User: The target is a chemoreceptor zinc-binding domain-containing protein from Gammaproteobacteria: MSSIANTIYQAIVNHTHWKKHLHDIIKQGGNPDDFAIEQDQFDNWLKTNAKELSQYEHYSKVVELNRKLHYEAQKIIHLALSGKPTEAKALIEYGSDFEHLSQNLVQNIIAWHDIVIGKKQQQG

The starting binder is a nanobody: EVQLVESGGGLVQAGGSLRLFCAASGFTVSDYAMAWLRQAPGKRREWVALIPEDGDAHYAKSVKDRFTISRDNAKNTVSLQMNSLKPEDTAIYFCAKLTVGFSSFKLSWGQGTQVTVSS

Predicted structure:
Amino acid sequence: MSSIANTIYQAIVNHTHWKKHLHDIIKQGGNPDDFAIEQDQFDNWLKTNAKELSQYEHYSKVVELNRKLHYEAQKIIHLALSGKPTEAKALIEYGSDFEHLSQNLVQNIIAWHDIVIGKKQQQG
Amino acid sequence: EVQLVESGGGLVQAGGSLRLFCAASGFTVSDYAMAWLRQAPGKRREWVALIPEDGDAHYAKSVKDRFTISRDNAKNTVSLQMNSLKPEDTAIYFCAKLTVGFSSFKLSWGQGTQVTVSS
């Protein structure tokens, strides 16, 4: 398994945990010290390794979807921390722009993983 | 490099006022949610006020109607006007920037400025 493939797999796992954390913030708020904990470095990995990763067609799509997802997540977290949890919940629930972006991003990340694994298998 | 430098803290009598300032560098304050946090001796850090990029400021119940967060985009600063100060407002006050990533939330804050309210 290539380091690219392993990094992509871990990103999916960490994304699931991150979404649970966002739901918890909506439900019960968040303590500032809990926000200081980083749970993955995917954004940094995409930036730091752009030269190598840009050779894959999925790279630019993942970067763009990730940017759009950040924007939606910012709206949600701002509402939750501003005492508007009902409005925040509406933006994250089934059928929301956030959920569509999250699903589309994960689908592209999985497709990217499959190409990386398939390329290794075909070459080997 | 992101830097947040708080100033304006000091010793003040109960009932008095202080204005805290936060100078930001390495980013534009209008592009992010900005916040004030505080940490009293022996306690966990807590939210005091939050101002989103767009929209209304939000305040902790304990400071609502006494504190006002504001942003000066031309000077790239955030400030906290604190009125009707009480001894329980004694704390180190931190200016903070909220960043949202793919799999993380990050709150970056400065070294803080001490506010001491005497009874």

Where do they meet?

Reply: On a patch of target helices and the loop running from Gly30 to Asp40. The binder's CDR3 loop sets Phe102 against target residues including His15 and Phe42, and Phe105 against a hydrophobic cluster around the target's Trp18. CDR2 lies by the target's His78, Leu81 and Ser82, while the framework meets the target loop. Numbering is sequential along each chain, not by an antibody scheme. All structures and binding effects here are computed, not measured.

User: What's the likely effect of swapping the binder's aspartate 56 to glutamate?

Reply: Likely no real change. Neither acid makes a lasting contact with the target from this CDR2 position, so the extra length appears to add nothing. The starting design stays.

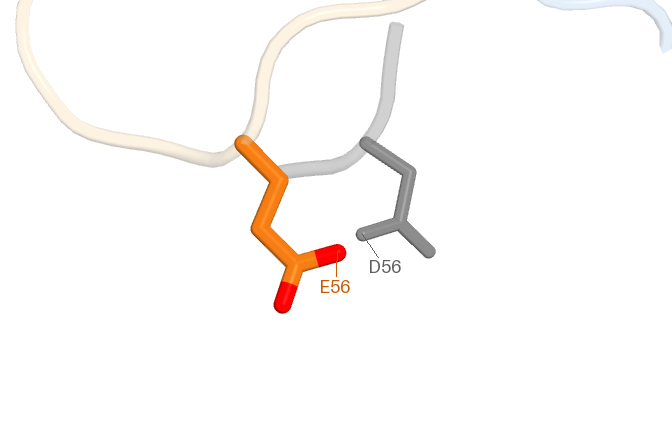
Aspartate 56 to glutamate, with the old side chain gray and the new orange, and no target residue (blue in other close-ups) near enough to draw. In every panel, a dashed line is a polar contact in that particular model; a bond that most other predictions lack is treated as absent in the text.

User: How does proline 52 to alanine alter the way the binder recognises the target?

Reply: Predicted recognition is about the same. Pro52 in CDR2 rests against the target's His78, which the smaller alanine only grazes, while the binder's Arg44 picks up contact with the target's Asn31. The swap is not adopted in this round.

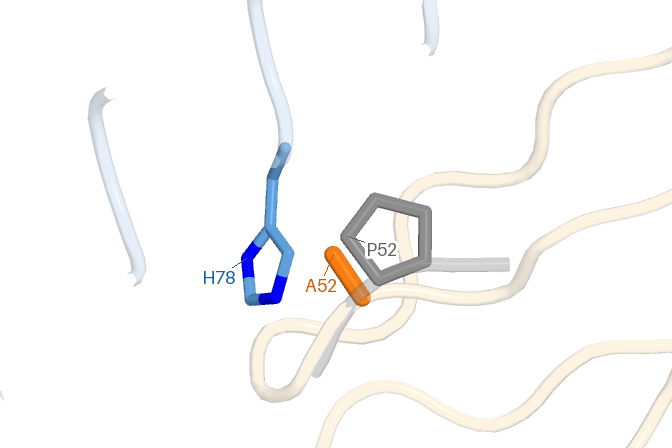
Proline 52 to alanine, beside the target's His78.

User: Would leucine 107 to methionine be worth keeping?

Reply: No, predicted binding declines. Leu107 in CDR3 sits against the target's Pro32 and Phe35, and with methionine the binder has no reliable placement. A branched side chain may fit this patch better than a flexible one.

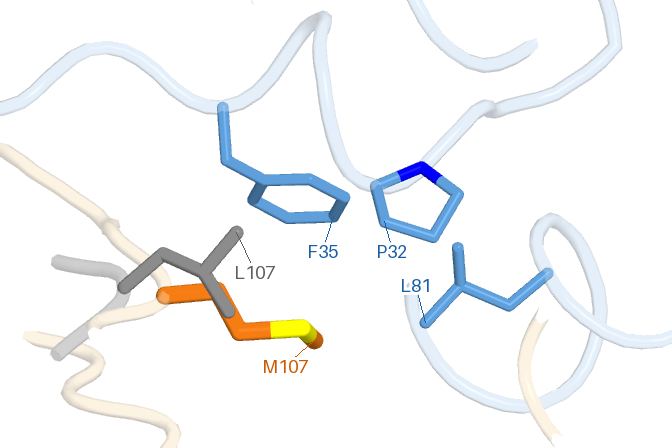
Leucine 107 to methionine, with the target's Pro32, Phe35 and Leu81.

User: What should I expect from leucine 98 to arginine?

Reply: A loss in binding is predicted. Leu98 in CDR3 touches the target's Phe35 and Ile77. The variant's position is uncertain, but burying a charge against those nonpolar residues is plausibly costly.

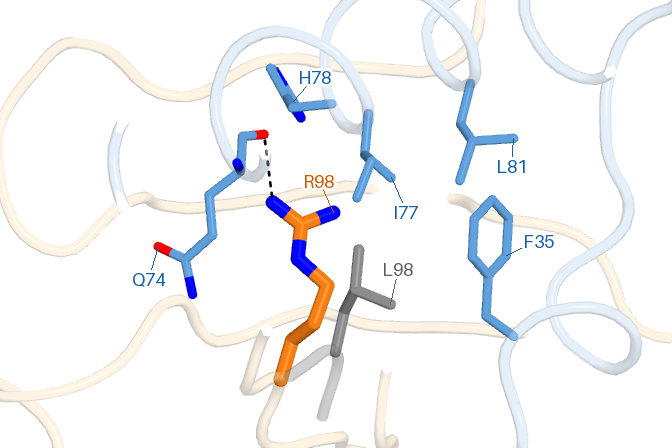
Leucine 98 to arginine, with target residues including Phe35 and Ile77.

User: How does leucine 98 to phenylalanine affect recognition?

Reply: It is predicted to be essentially unchanged. The ring meets the same target residues, Phe35 and Ile77, which suggests that hydrophobic character matters more here than exact shape. Leucine stays.

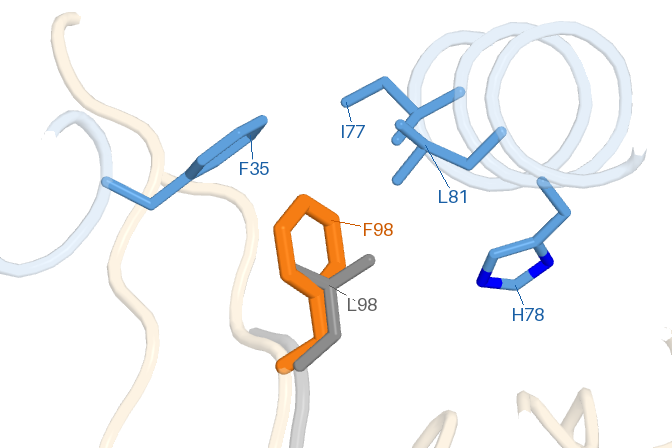
Leucine 98 to phenylalanine, with the target's Phe35, Ile77, His78 and Leu81.

User: Is glycine 101 to serine worth adopting?

Reply: Not especially; predicted binding barely changes. Gly101 in CDR3 only brushes the target's Trp18, Asp43 and His70. Serine hydrogen-bonds to the target's Asp40 and, through its backbone, to Trp18, and the binder's Arg44 gains contact with the target's Asn31. The contacts don't explain why these additions bring no benefit. Glycine stays.

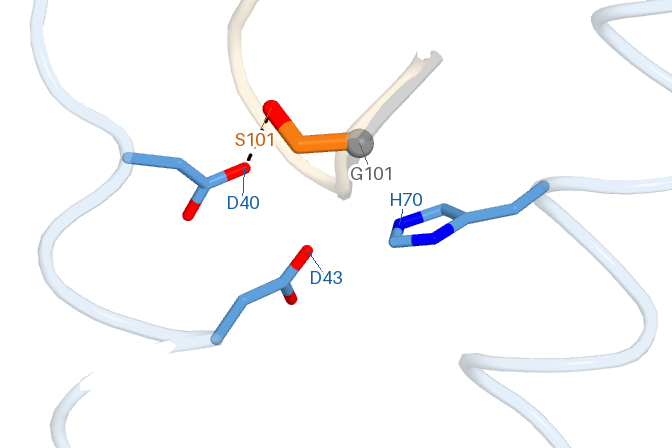
Glycine 101 to serine, with the target's Asp40, Asp43 and His70.

User: What's the likely effect of aspartate 56 to serine?

Reply: Probably very little. Like aspartate, serine finds no steady partner on the target, so the charge seems dispensable in this setting. The starting sequence is still the best design so far.

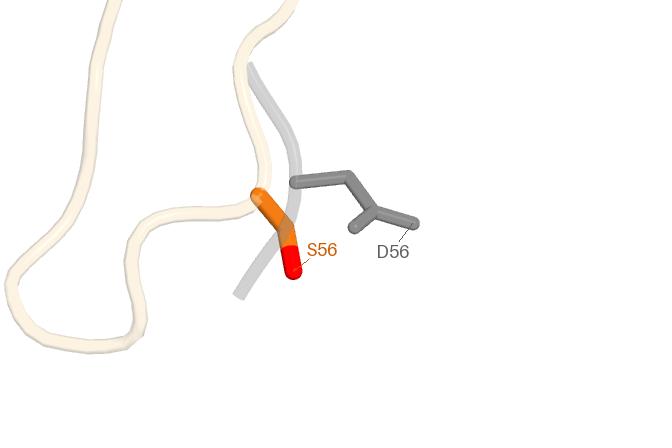
Aspartate 56 to serine, with the old binder laid onto the new pose and no target residue near enough to draw.

User: What does leucine 107 to aspartate do to recognition?

Reply: Predicted recognition worsens. A short, charged side chain replaces the leucine that covers the target's Pro32 and Phe35, and no dependable binding arrangement emerges. Since methionine also falls short, this spot seems to need both nonpolar chemistry and a suitable shape.

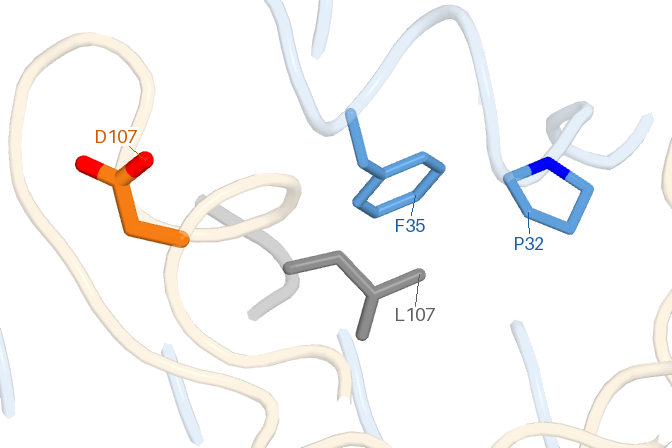
Leucine 107 to aspartate, with the variant laid onto the earlier design's pose beside the target's Pro32 and Phe35.

User: Would leucine 50 to asparagine, together with valine 100 to tyrosine, be worth keeping?

Reply: No, binding is expected to decline. Leu50 in CDR2 contacts the target's Leu81, and Val100 in CDR3 fits against the target's Ala73 and Gln74. The double variant cannot be placed with confidence. Asparagine may give up a hydrophobic contact, or tyrosine may crowd the helix, but this round cannot separate the two.

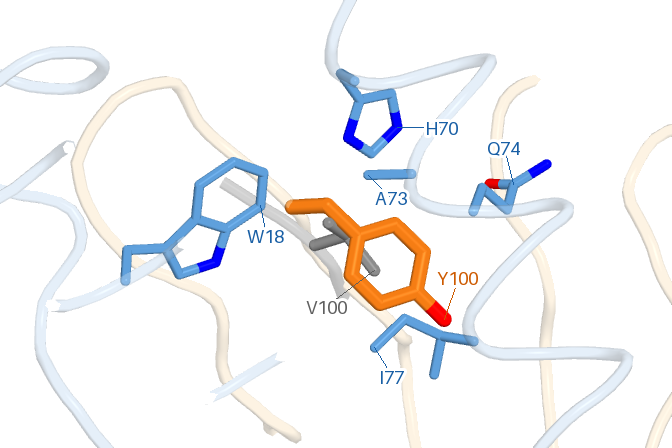
Valine 100 to tyrosine, with target residues including His70, Ala73 and Gln74.

User: What is histidine 58 to glycine likely to do?

Reply: It is predicted to bring a large gain in binding. His58 in CDR2 lies against the target's Ser82 and hydrogen-bonds to its backbone, whereas glycine hardly reaches it. Losing contacts doesn't explain a gain, though removing the ring may let the binder settle more comfortably. This becomes the best design so far, and Gly58 carries forward.

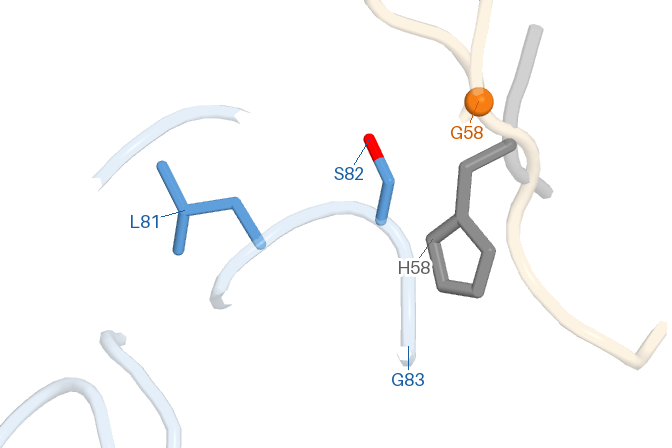
Histidine 58 to glycine, with the target's Leu81, Ser82 and Gly83.

User: On that design, how does phenylalanine 105 to proline alter recognition?

Reply: Predicted recognition worsens sharply. Phe105 in CDR3 nestles among the target's Trp18, His21, Leu22, Ile25, Phe35 and Ile77, and shares a backbone hydrogen bond with the target's Ala36. The proline variant has no trustworthy placement. Proline lacks the aromatic ring and restricts the backbone, so it probably empties the pocket and distorts the loop.

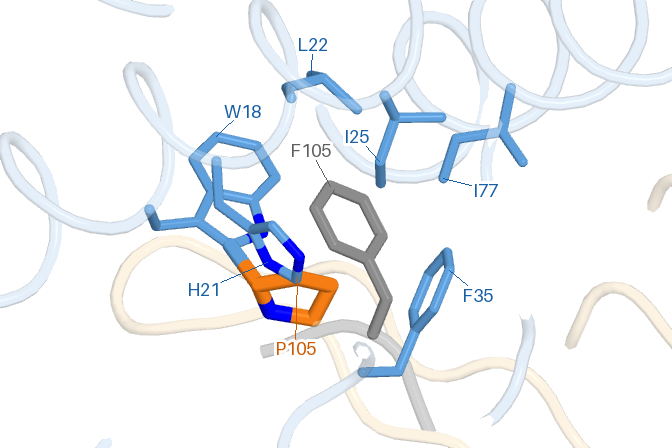
Phenylalanine 105 to proline, with target residues including Trp18, Leu22 and Phe35.

User: Would phenylalanine 105 to tyrosine be worth adopting?

Reply: No, modelled binding declines. Tyrosine keeps the same neighbours and adds hydrogen bonds to the target's Trp18 and the backbone of its Leu22, but the backbone bond to the target's Ala36 no longer appears. The new bonds may not repay the cost of burying a hydroxyl in a largely nonpolar pocket.

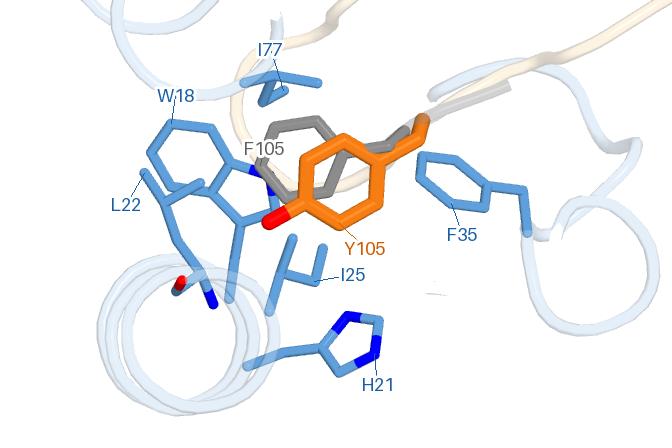
Phenylalanine 105 to tyrosine, with target residues including Trp18, Leu22 and Ile77.

User: What's the likely effect of serine 104 to alanine?

Reply: Binding is predicted to weaken. Ser104 in CDR3 hydrogen-bonds to the target's Asp40 through both side chain and backbone. Alanine keeps the backbone bond and touches the target's Glu38 and Asp40, while the binder's Lys106 loses contact with Glu38. A methyl group seems a poor substitute for a hydroxyl facing a carboxylate.

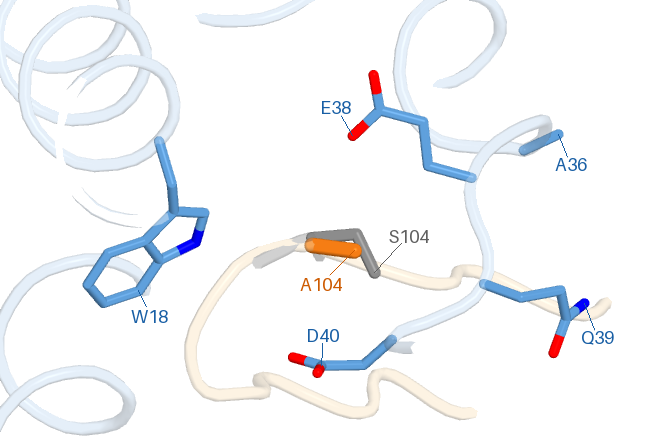
Serine 104 to alanine, with target residues including Glu38 and Asp40.

User: How does lysine 106 to arginine change recognition?

Reply: Recognition is predicted to improve. Lys106 in CDR3 lies against the target's Ile37 and Glu38. Arginine extends along the target loop from Ala36 to Gln39 and hydrogen-bonds to the backbone of Ile37. Its broad, flat guanidinium group probably covers this stretch better while keeping the positive charge. Arg106 joins Gly58 in the best design so far.

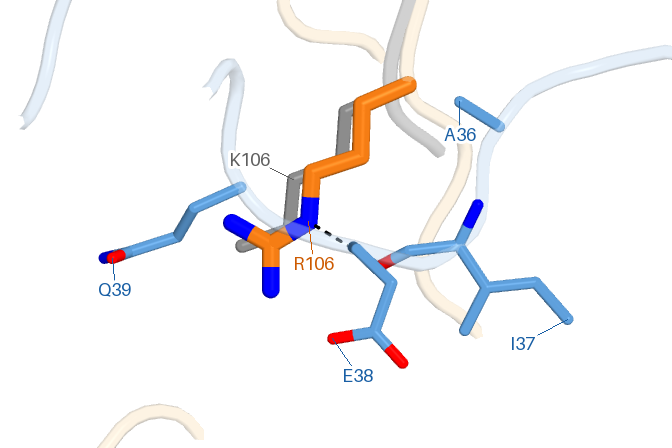
Lysine 106 to arginine, with the target's Ala36, Ile37, Glu38 and Gln39.

User: Is serine 103 to alanine a swap to keep?

Reply: No, predicted binding drops. At this CDR3 position, alanine preserves the contact with the target's Asn14 and the backbone bond to its Asp40, but loses the side-chain hydrogen bond to that aspartate. As at binder position 104, the hydroxyl appears to matter.

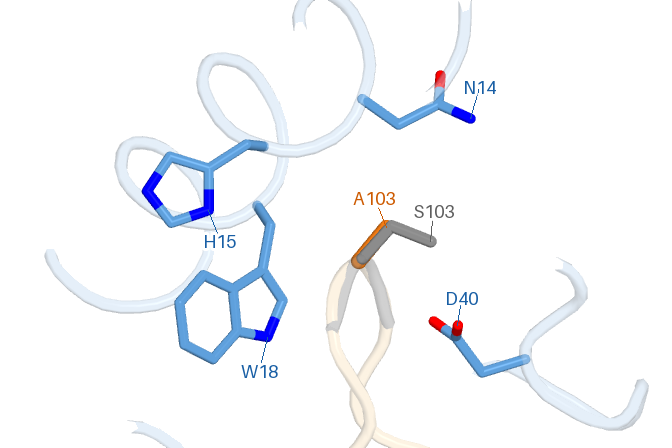
Serine 103 to alanine, with the target's Asn14, His15, Trp18 and Asp40.

User: What should I expect from alanine 33 to glycine combined with proline 52 to alanine?

Reply: A gain in binding is expected, so both are kept. Ala33 in CDR1 and Pro52 in CDR2 both lean on the target's His78. Afterwards Gly33 lets go, while Ala52 stays in contact. The binder's Asp56 now hydrogen-bonds to His78 and forms a salt bridge with the target's Lys84. The binder's Arg45 also gains a backbone hydrogen bond to the target's Asn31, while its Phe102 loses one to the target's Asp40.

Trimming both residues may let CDR2 move closer. Ala52 alone makes little difference in the starting design, and Gly33 is never tried alone, so neither can take sole credit.

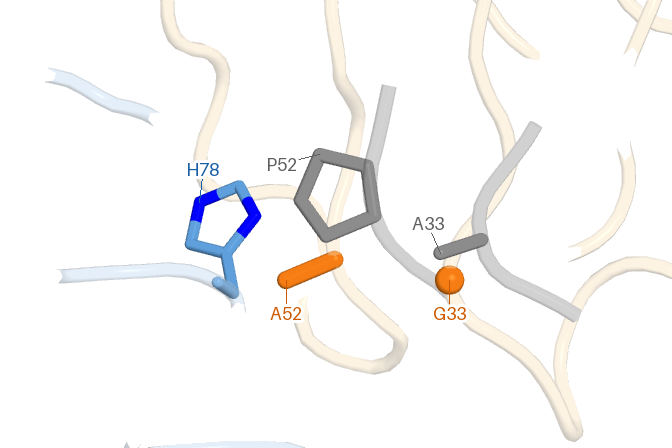
Proline 52 to alanine and alanine 33 to glycine, with the target's His78.

User: Which design comes out best overall?

Reply: The one combining alanine 33 to glycine, proline 52 to alanine, histidine 58 to glycine and lysine 106 to arginine. It is predicted to bind far better than the start, with a confidently modelled interface.

Its sequence is: EVQLVESGGGLVQAGGSLRLFCAASGFTVSDYGMAWLRQAPGKRREWVALIAEDGDAGYAKSVKDRFTISRDNAKNTVSLQMNSLKPEDTAIYFCAKLTVGFSSFRLSWGQGTQVTVSS

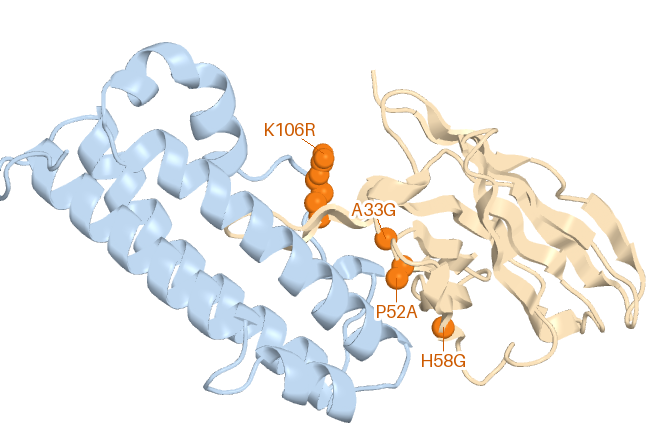
The whole final complex, with the target pale blue, the binder pale orange and the side chains that differ from the start as orange spheres.

User: So what does this target want from a binder?

Reply: The predictions favor a CDR3 that combines hydrophobic anchors with well-placed polar groups. That means phenylalanine at 105 for the target's Trp18 pocket, leucine at 107 for its Pro32 and Phe35, and leucine or phenylalanine at 98. Serines at 103 and 104 hold the target's Asp40, and arginine at 106 follows the adjoining loop.

The binder's Phe102 and Trp47 also pack extensively, and its Arg44 and Arg45 form salt bridges with the target's Asp34 and Asp33. None of these is varied, so their importance is inferred from contacts alone.

Facing the target's His78 and Ser82, the predictions favor small residues: glycine at binder position 58 above all, and glycine at 33 paired with alanine at 52, a setting in which the binder's Asp56 reaches the target. They disfavor proline or tyrosine at 105, methionine or aspartate at 107, arginine at 98, alanine at 103 or 104, and asparagine at 50 combined with tyrosine at 100.